# Side-chain substitutions in a minibinder against an antibiotic biosynthesis monooxygenase

The target was an antibiotic biosynthesis monooxygenase from Actinomycetota.

Target sequence: MIVVTEHRAGDDFLAPATQLLEVLAAAEGFISGQVGRSPDEPDIWIVSTRWRDVGSMRRGFGSFDAKVAAAPVMLSASDRVSAYEVLVQATPGELVDRSSDRA

Starting binder sequence: SLKEIKKIIKILKFMLMDEGVSLDDPEAQAFVLKDKELVEAIAKYFDDLAEYHETKSEEAYNKLRKSQDKLIKLIRKKLKEFRQ

Predicted structure:
Amino acid sequence: MIVVTEHRAGDDFLAPATQLLEVLAAAEGFISGQVGRSPDEPDIWIVSTRWRDVGSMRRGFGSFDAKVAAAPVMLSASDRVSAYEVLVQATPGELVDRSSDRA
Amino acid sequence: SLKEIKKIIKILKFMLMDEGVSLDDPEAQAFVLKDKELVEAIAKYFDDLAEYHETKSEEAYNKLRKSQDKLIKLIRKKLKEFRQ
Repeated sequence: MIVVTEHRAGDDFLAPATQLLEVLAAAEGFISGQVGRSPDEPDIWIVSTRWRDVGSMRRGFGSFDAKVAAAPVMLSASDRVSAYEVLVQATPGELVDRSSDRA
Repeated sequence: SLKEIKKIIKILKFMLMDEGVSLDDPEAQAFVLKDKELVEAIAKYFDDLAEYHETKSEEAYNKLRKSQDKLIKLIRKKLKEFRQ
């Protein structure tokens, strides 16, 4: 599972977004996460996380500490869909088809 | 404002994740924003949340934990009543 949210915010976004990733990184089934900012539109940010499956993602975000840490981050989040199945994954020299459990 | 209301609903939907209740229905959202008891509990939750993020104190954290738990329970109760 991939969760990606887009945000319009100032430089004060980085601290709460980093704190959210720290909480999520302690959760079972968390794989990786990133906070990014557009170099072309520097008030546009993303928070991206990768999870083993839908269950681990829901339990990670559904924890009390994650809900507390996510609230200030979610204030600036766009209304676009944020959760995605990983259907294809590539690493250097390798491409893997990862069909969803729901598919 | 409408934008602020949308942000409130977004945070409430996220807070209810894995809690066995949903605010996806627009009629339920309108009800939650009009019910006096819920509006007061929502305001308390956001006040406690802001205080915790400003102070990071254990007292503020414990207060936030209580107001979040109370708000979740109240939403579940009120939505059950609304849908019957």

Every structure and binding outcome described here was computed, not measured.

## 1. Gln68→Met

The predicted outcome of Gln68→Met, in the binder's fourth helix, was a large improvement in binding. Glutamine had packed against target Phe64, and methionine reached both Phe64 and Lys67. Its flexible, nonpolar chain plausibly suited the ring and the lysine's hydrocarbon stem, though the contacts alone did not establish the cause. This mutant became the working design.

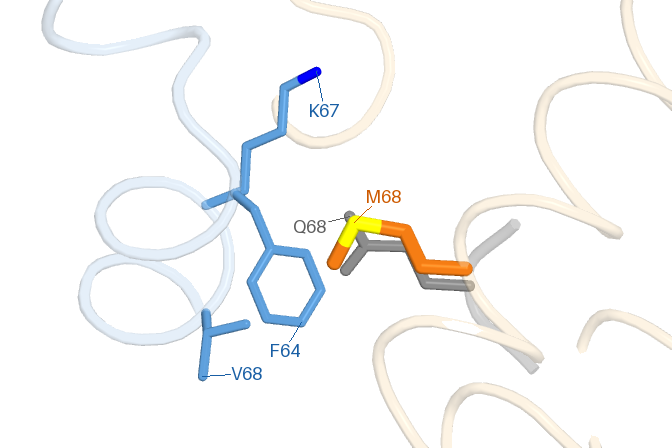
Gln68→Met beside target Phe64, Lys67 and Val68, with the old side chain gray, the new one orange and target residues blue. In every panel, a dashed line is a polar contact in that particular model; a bond that most other predictions lack is treated as absent in the text.

## 2. Met15→Tyr

Computed for Met15→Tyr, in the first helix: weaker binding. Methionine had hydrogen-bonded through its backbone to target Lys67, whereas tyrosine packed on that residue and bonded to its backbone. Binder Ile72 also met Lys67, but binder Met17, Leu49 and His53 lost contacts with target Lys67, Ala71 and Val68, respectively. The bulky ring may have shifted the surrounding interface. Met15 was retained.

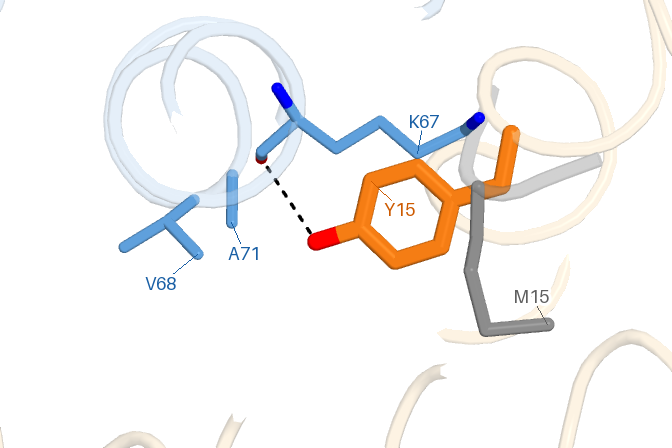
Met15→Tyr with target Lys67, Val68 and Ala71.

## 3. Met17→Asn and His53→Phe

With Met17→Asn and His53→Phe, the complex was predicted to be less stable. Binder Met17, in the loop after the first helix, had lain against target Arg58, Phe61 and Gly62, which asparagine only grazed. In the third helix, phenylalanine preserved histidine's packing on target Val68 and Pro72 but could not donate its hydrogen bond to the Val68 backbone. Either loss could have mattered, and neither substitution was kept.

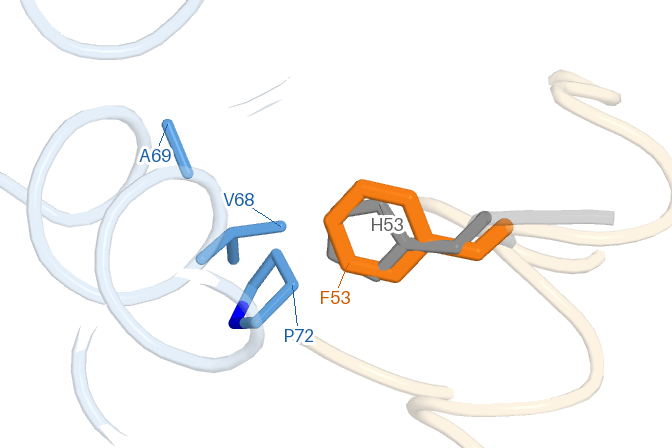
His53→Phe with target Val68, Ala69 and Pro72.

## 4. Arg65→Asp

The Arg65→Asp mutant behaved in the model as a severely compromised binder. Both side chains packed on target Phe64 from the fourth helix, so the contacts did not explain the loss. A short carboxylate may be a poorer neighbor for an aromatic ring than a long, cationic arginine. Arg65 stayed.

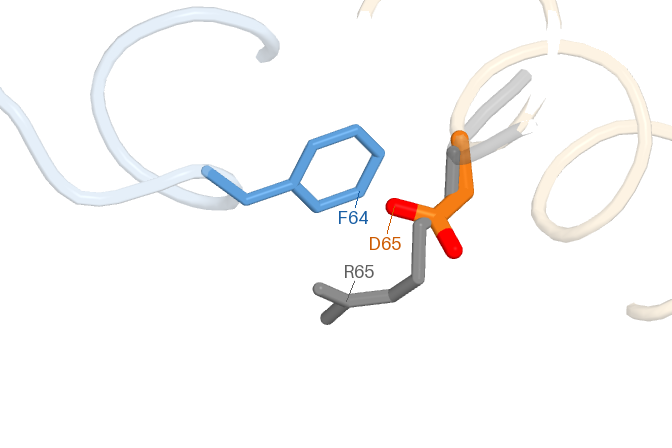
Arg65→Asp beside target Phe64.

## 5. Phe14→Ala and Tyr61→Arg

The pair Phe14→Ala and Tyr61→Arg greatly worsened predicted binding. Binder Phe14, in the first helix, had covered target Phe61, Lys67 and Ala70, while alanine merely brushed Met74. In the fourth helix, arginine maintained tyrosine's packing on target Phe64 and replaced its hydrogen bond to Asp65 with a salt bridge. The lost nonpolar surface at position 14 was the likelier cause, although it was not isolated. Both were discarded.

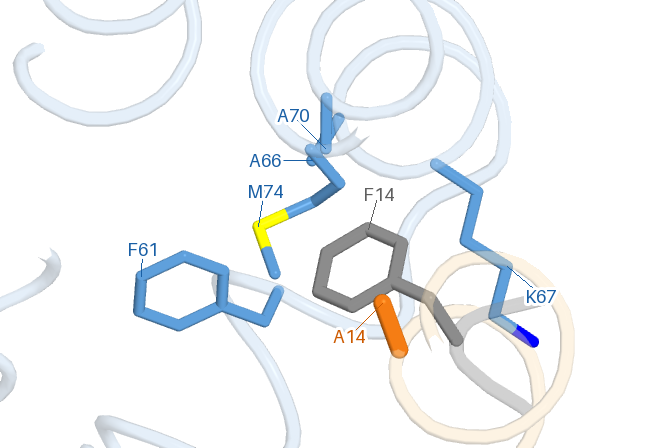
Phe14→Ala with target Phe61, Ala66, Lys67, Ala70 and Met74.

## 6. Lys10→Arg and Asp18→Asn

The binder carrying Lys10→Arg and Asp18→Asn roughly matched the working design in predicted binding. In the first helix, arginine preserved lysine's salt bridge to target Asp79 and hydrogen bond to the Ala77 backbone, adding bonds to the backbones of Met74 and Leu75. In the loop, asparagine added hydrogen bonds to target Arg58, against which aspartate had packed. Such bonds may only repay the cost of displacing water. The pair was not adopted.

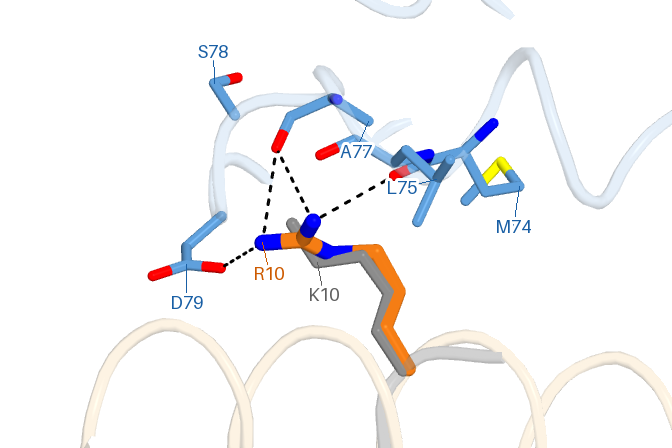
Lys10→Arg with target Met74, Leu75, Ala77, Ser78 and Asp79.

## 7. Tyr61→Ala

For Tyr61→Ala, the predicted result was a loss of binding. Alanine scarcely reached target Phe64 and could not hydrogen-bond to Asp65 as tyrosine had. The position appeared to need a long side chain with a polar tip, and Tyr61 remained.

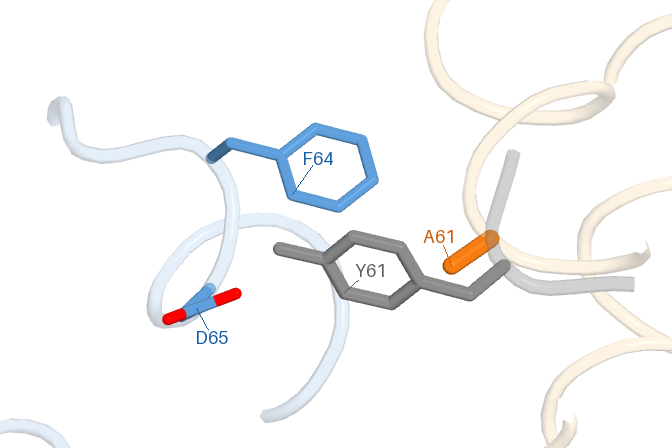
Tyr61→Ala beside target Phe64 and Asp65.

## 8. Met68→Tyr and Ile72→Val

Computed for Met68→Tyr with Ile72→Val, both in the fourth helix: essentially unaltered binding. Tyrosine packed on target Phe64 and Lys67, like methionine, and added a hydrogen bond to Lys67. Valine gave up isoleucine's marginal contact with that lysine. The site apparently had room for a ring, but the working design stood.

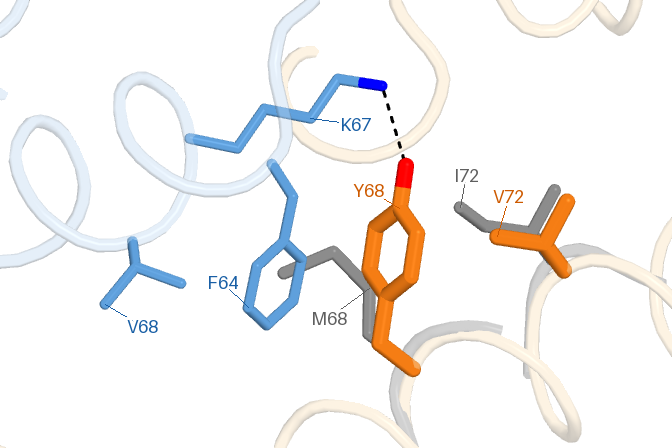
Met68→Tyr and Ile72→Val with target Phe64, Lys67 and Val68.

## 9. Met68→Asn

With Met68→Asn, the complex was expected to be about as stable as before. Asparagine touched target Phe64 but not Lys67, much like the original glutamine. Neither the Lys67 contact nor nonpolar character, therefore, was enough to explain methionine's earlier advantage. Met68 was kept.

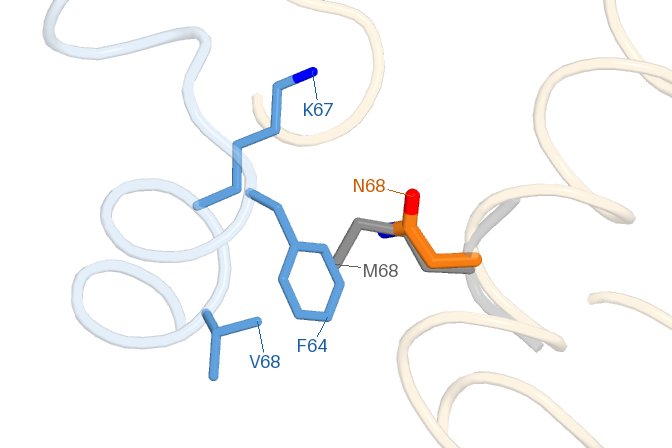
Met68→Asn with target Phe64, Lys67 and Val68.

## 10. Phe14→Gln, Leu16→Asp, His53→Phe and Met68→Trp

The mutant combining Phe14→Gln, Leu16→Asp, His53→Phe and Met68→Trp was modelled as a far poorer binder. It could not be placed reliably on the target, so no new contacts could be read. Making binder positions 14 and 16 polar, removing a hydrogen-bond donor at 53 or adding bulk at 68 could each have contributed. None was carried forward.

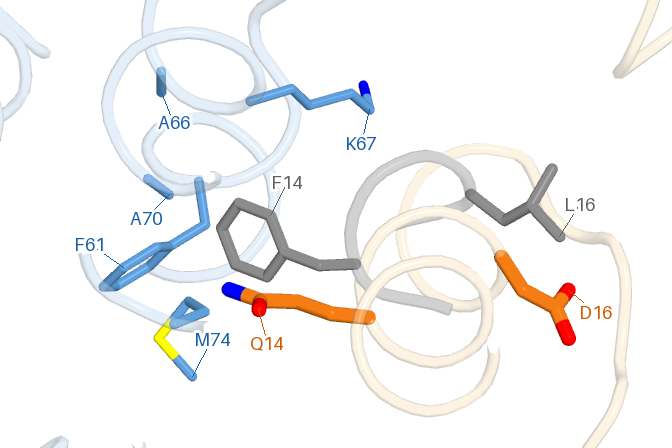
Phe14→Gln and Leu16→Asp with target Phe61, Ala66, Lys67, Ala70 and Met74.

## 11. Met17→Asp

The substitution Met17→Asp worsened predicted binding. Aspartate made only glancing contact with target Arg58, giving up methionine's packing on Phe61 and Gly62 and its backbone hydrogen bond to Lys67. A new salt bridge from binder Asp18 to target Lys67 did not compensate. This patch seemed to favor a nonpolar partner, and Met17 stayed.

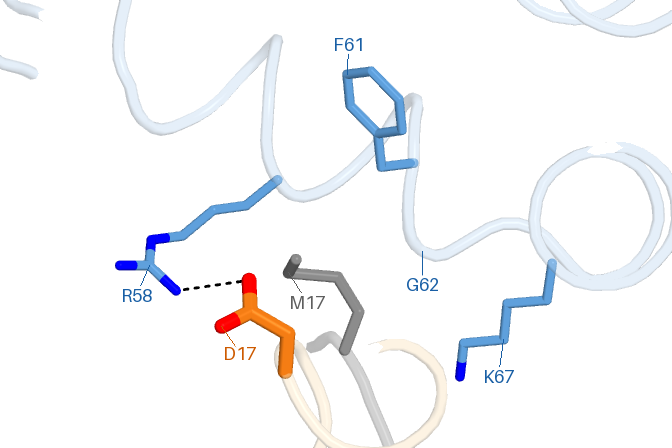
Met17→Asp with target Arg58, Phe61, Gly62 and Lys67.

## 12. Ile11→Val and Met17→Ile

The binder carrying Ile11→Val and Met17→Ile outperformed the working design in predicted binding. In the first helix, valine touched target Ala71 as well as Leu75, which Ile11 had already contacted. Ile17 left target Arg58 and Gly62 but kept the packing on Phe61 and the backbone bond to Lys67, while binder Phe14 gained target Met74. The compact, branched side chains may have seated this region more snugly, though their contributions were not separated. Both entered the working design.

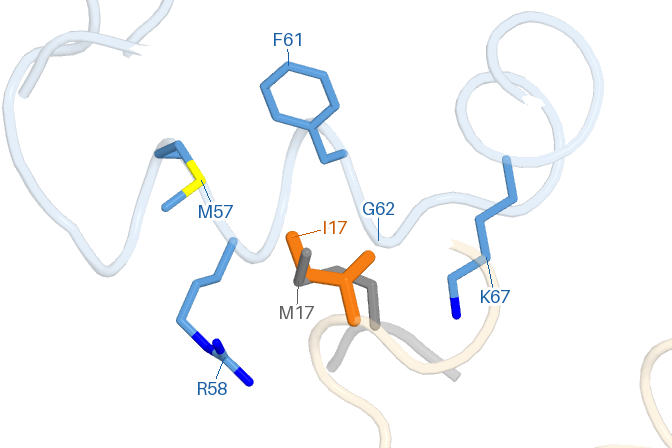
Met17→Ile with target Met57, Arg58, Phe61, Gly62 and Lys67.

## 13. Glu4→Met, Phe14→Met, His53→Tyr and Tyr61→Arg

The predicted outcome of Glu4→Met, Phe14→Met, His53→Tyr and Tyr61→Arg together was an improvement. Binder position 4 made no lasting target contact before or after. Met14 held target Phe61 and Met74 but released Lys67 and Ala70. Tyr53 preserved histidine's packing and its hydrogen bond to the target Val68 backbone, and Arg61 packed on target Phe64 while forming a salt bridge with Asp65.

Nearby, binder Ile17 gained target Met57 but lost its bond to Lys67, and binder Asp18 switched its salt bridge from target Arg58 to Lys67. No single substitution could be credited, but Arg61's presence strengthened the suspicion that Ala14 had hurt the fifth mutant. All four were carried forward.

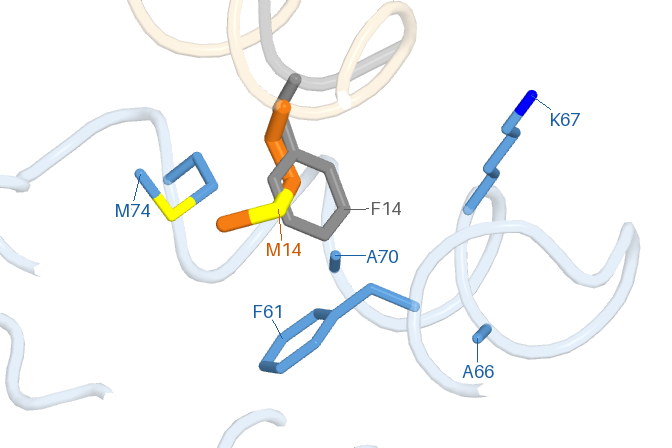
Phe14→Met with target Phe61, Ala66, Lys67, Ala70 and Met74.

## 14. Lys10→Tyr and Glu19→Leu

Computed for Lys10→Tyr with Glu19→Leu: much weaker binding. Tyrosine lay against target Ala77, Ser78 and Asp79 without lysine's hydrogen bond or salt bridge. In the binder's loop, leucine lost glutamate's salt bridge to target Lys67 and found no stable contact. Removing two charge pairs probably accounted for the decline, and both substitutions were dropped.

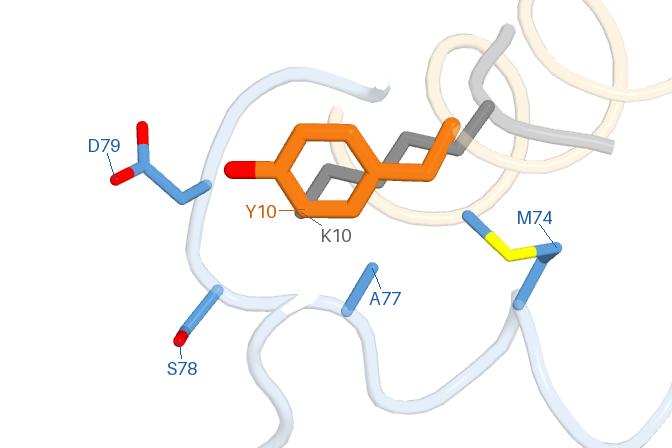
Lys10→Tyr with target Met74, Ala77, Ser78 and Asp79.

## 15. Ile17→Ala

With Ile17→Ala, the complex was predicted to be far less stable. Isoleucine had packed on target Met57 and Phe61, whereas alanine only skimmed Arg58. Binder Met14 also left target Phe61 for Lys67 and Ala70, suggesting that one truncation had cost the ring two nonpolar partners. Ile17 was retained.

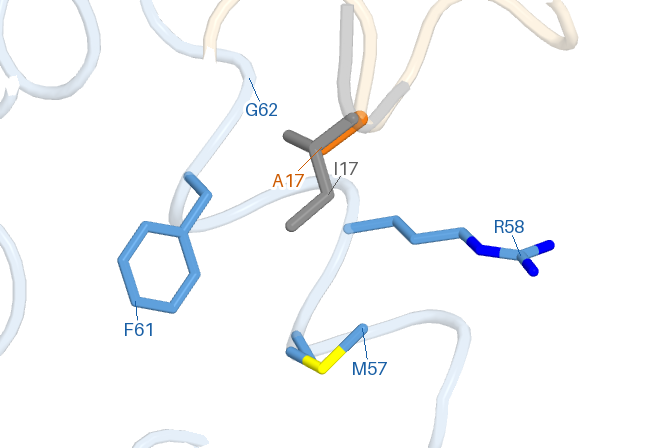
Ile17→Ala with target Met57, Arg58, Phe61 and Gly62.

## 16. Lys10→Tyr and Ile17→Lys

The mutant with Lys10→Tyr and Ile17→Lys behaved in the model as a much weaker binder. Tyr10 again lacked the salt bridge to target Asp79. Lys17 reached target Met57 but lost Phe61, and brought a positive charge near Arg58. Either substitution could have been responsible, and neither was kept.

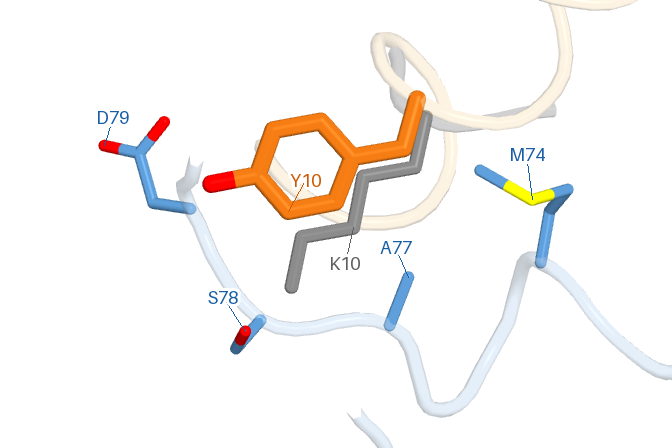
Lys10→Tyr, one of this mutant's two substitutions, with target Met74, Ala77, Ser78 and Asp79.

## The final design

The thirteenth mutant was the best overall, with a confidently modelled interface and far better predicted binding than the start. It carried Glu4→Met, Ile11→Val, Phe14→Met, Met17→Ile, His53→Tyr, Tyr61→Arg and Gln68→Met.

Final sequence: SLKMIKKIIKVLKMMLIDEGVSLDDPEAQAFVLKDKELVEAIAKYFDDLAEYYETKSEEARNKLRKSMDKLIKLIRKKLKEFRQ

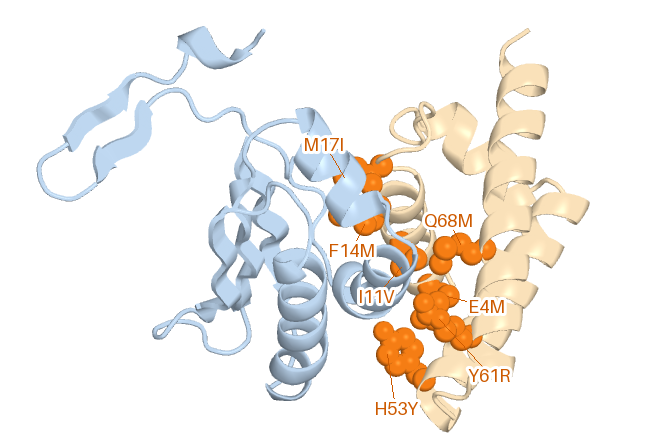
The final complex, with the target pale blue, the binder pale orange and side chains that differ from the start as orange spheres.

## What the target wants from a binder

The predictions favored nonpolar cover for target Met57, Phe61, Met74 and Leu75, supplied by binder Val11, Met14 and Ile17. Around target Phe64, they favored binder Arg65, a long side chain at 61 able to bond with target Asp65, and methionine over glutamine at 68, although asparagine there did about as well. Binder position 53 appeared to suit a ring that could donate a hydrogen bond to the target Val68 backbone. The best design also paired charges: binder Lys10 with target Asp79, and binder Asp18 and Glu19 with target Lys67.

The clearest substitutions to avoid were alanine or aspartate at binder position 17, tyrosine at 15, alanine at 61 and aspartate at 65. Seen only in combinations, and so less certainly disfavored, were small or polar residues at 14, asparagine or lysine at 17, phenylalanine at 53 and loss of charge at 10 or 19.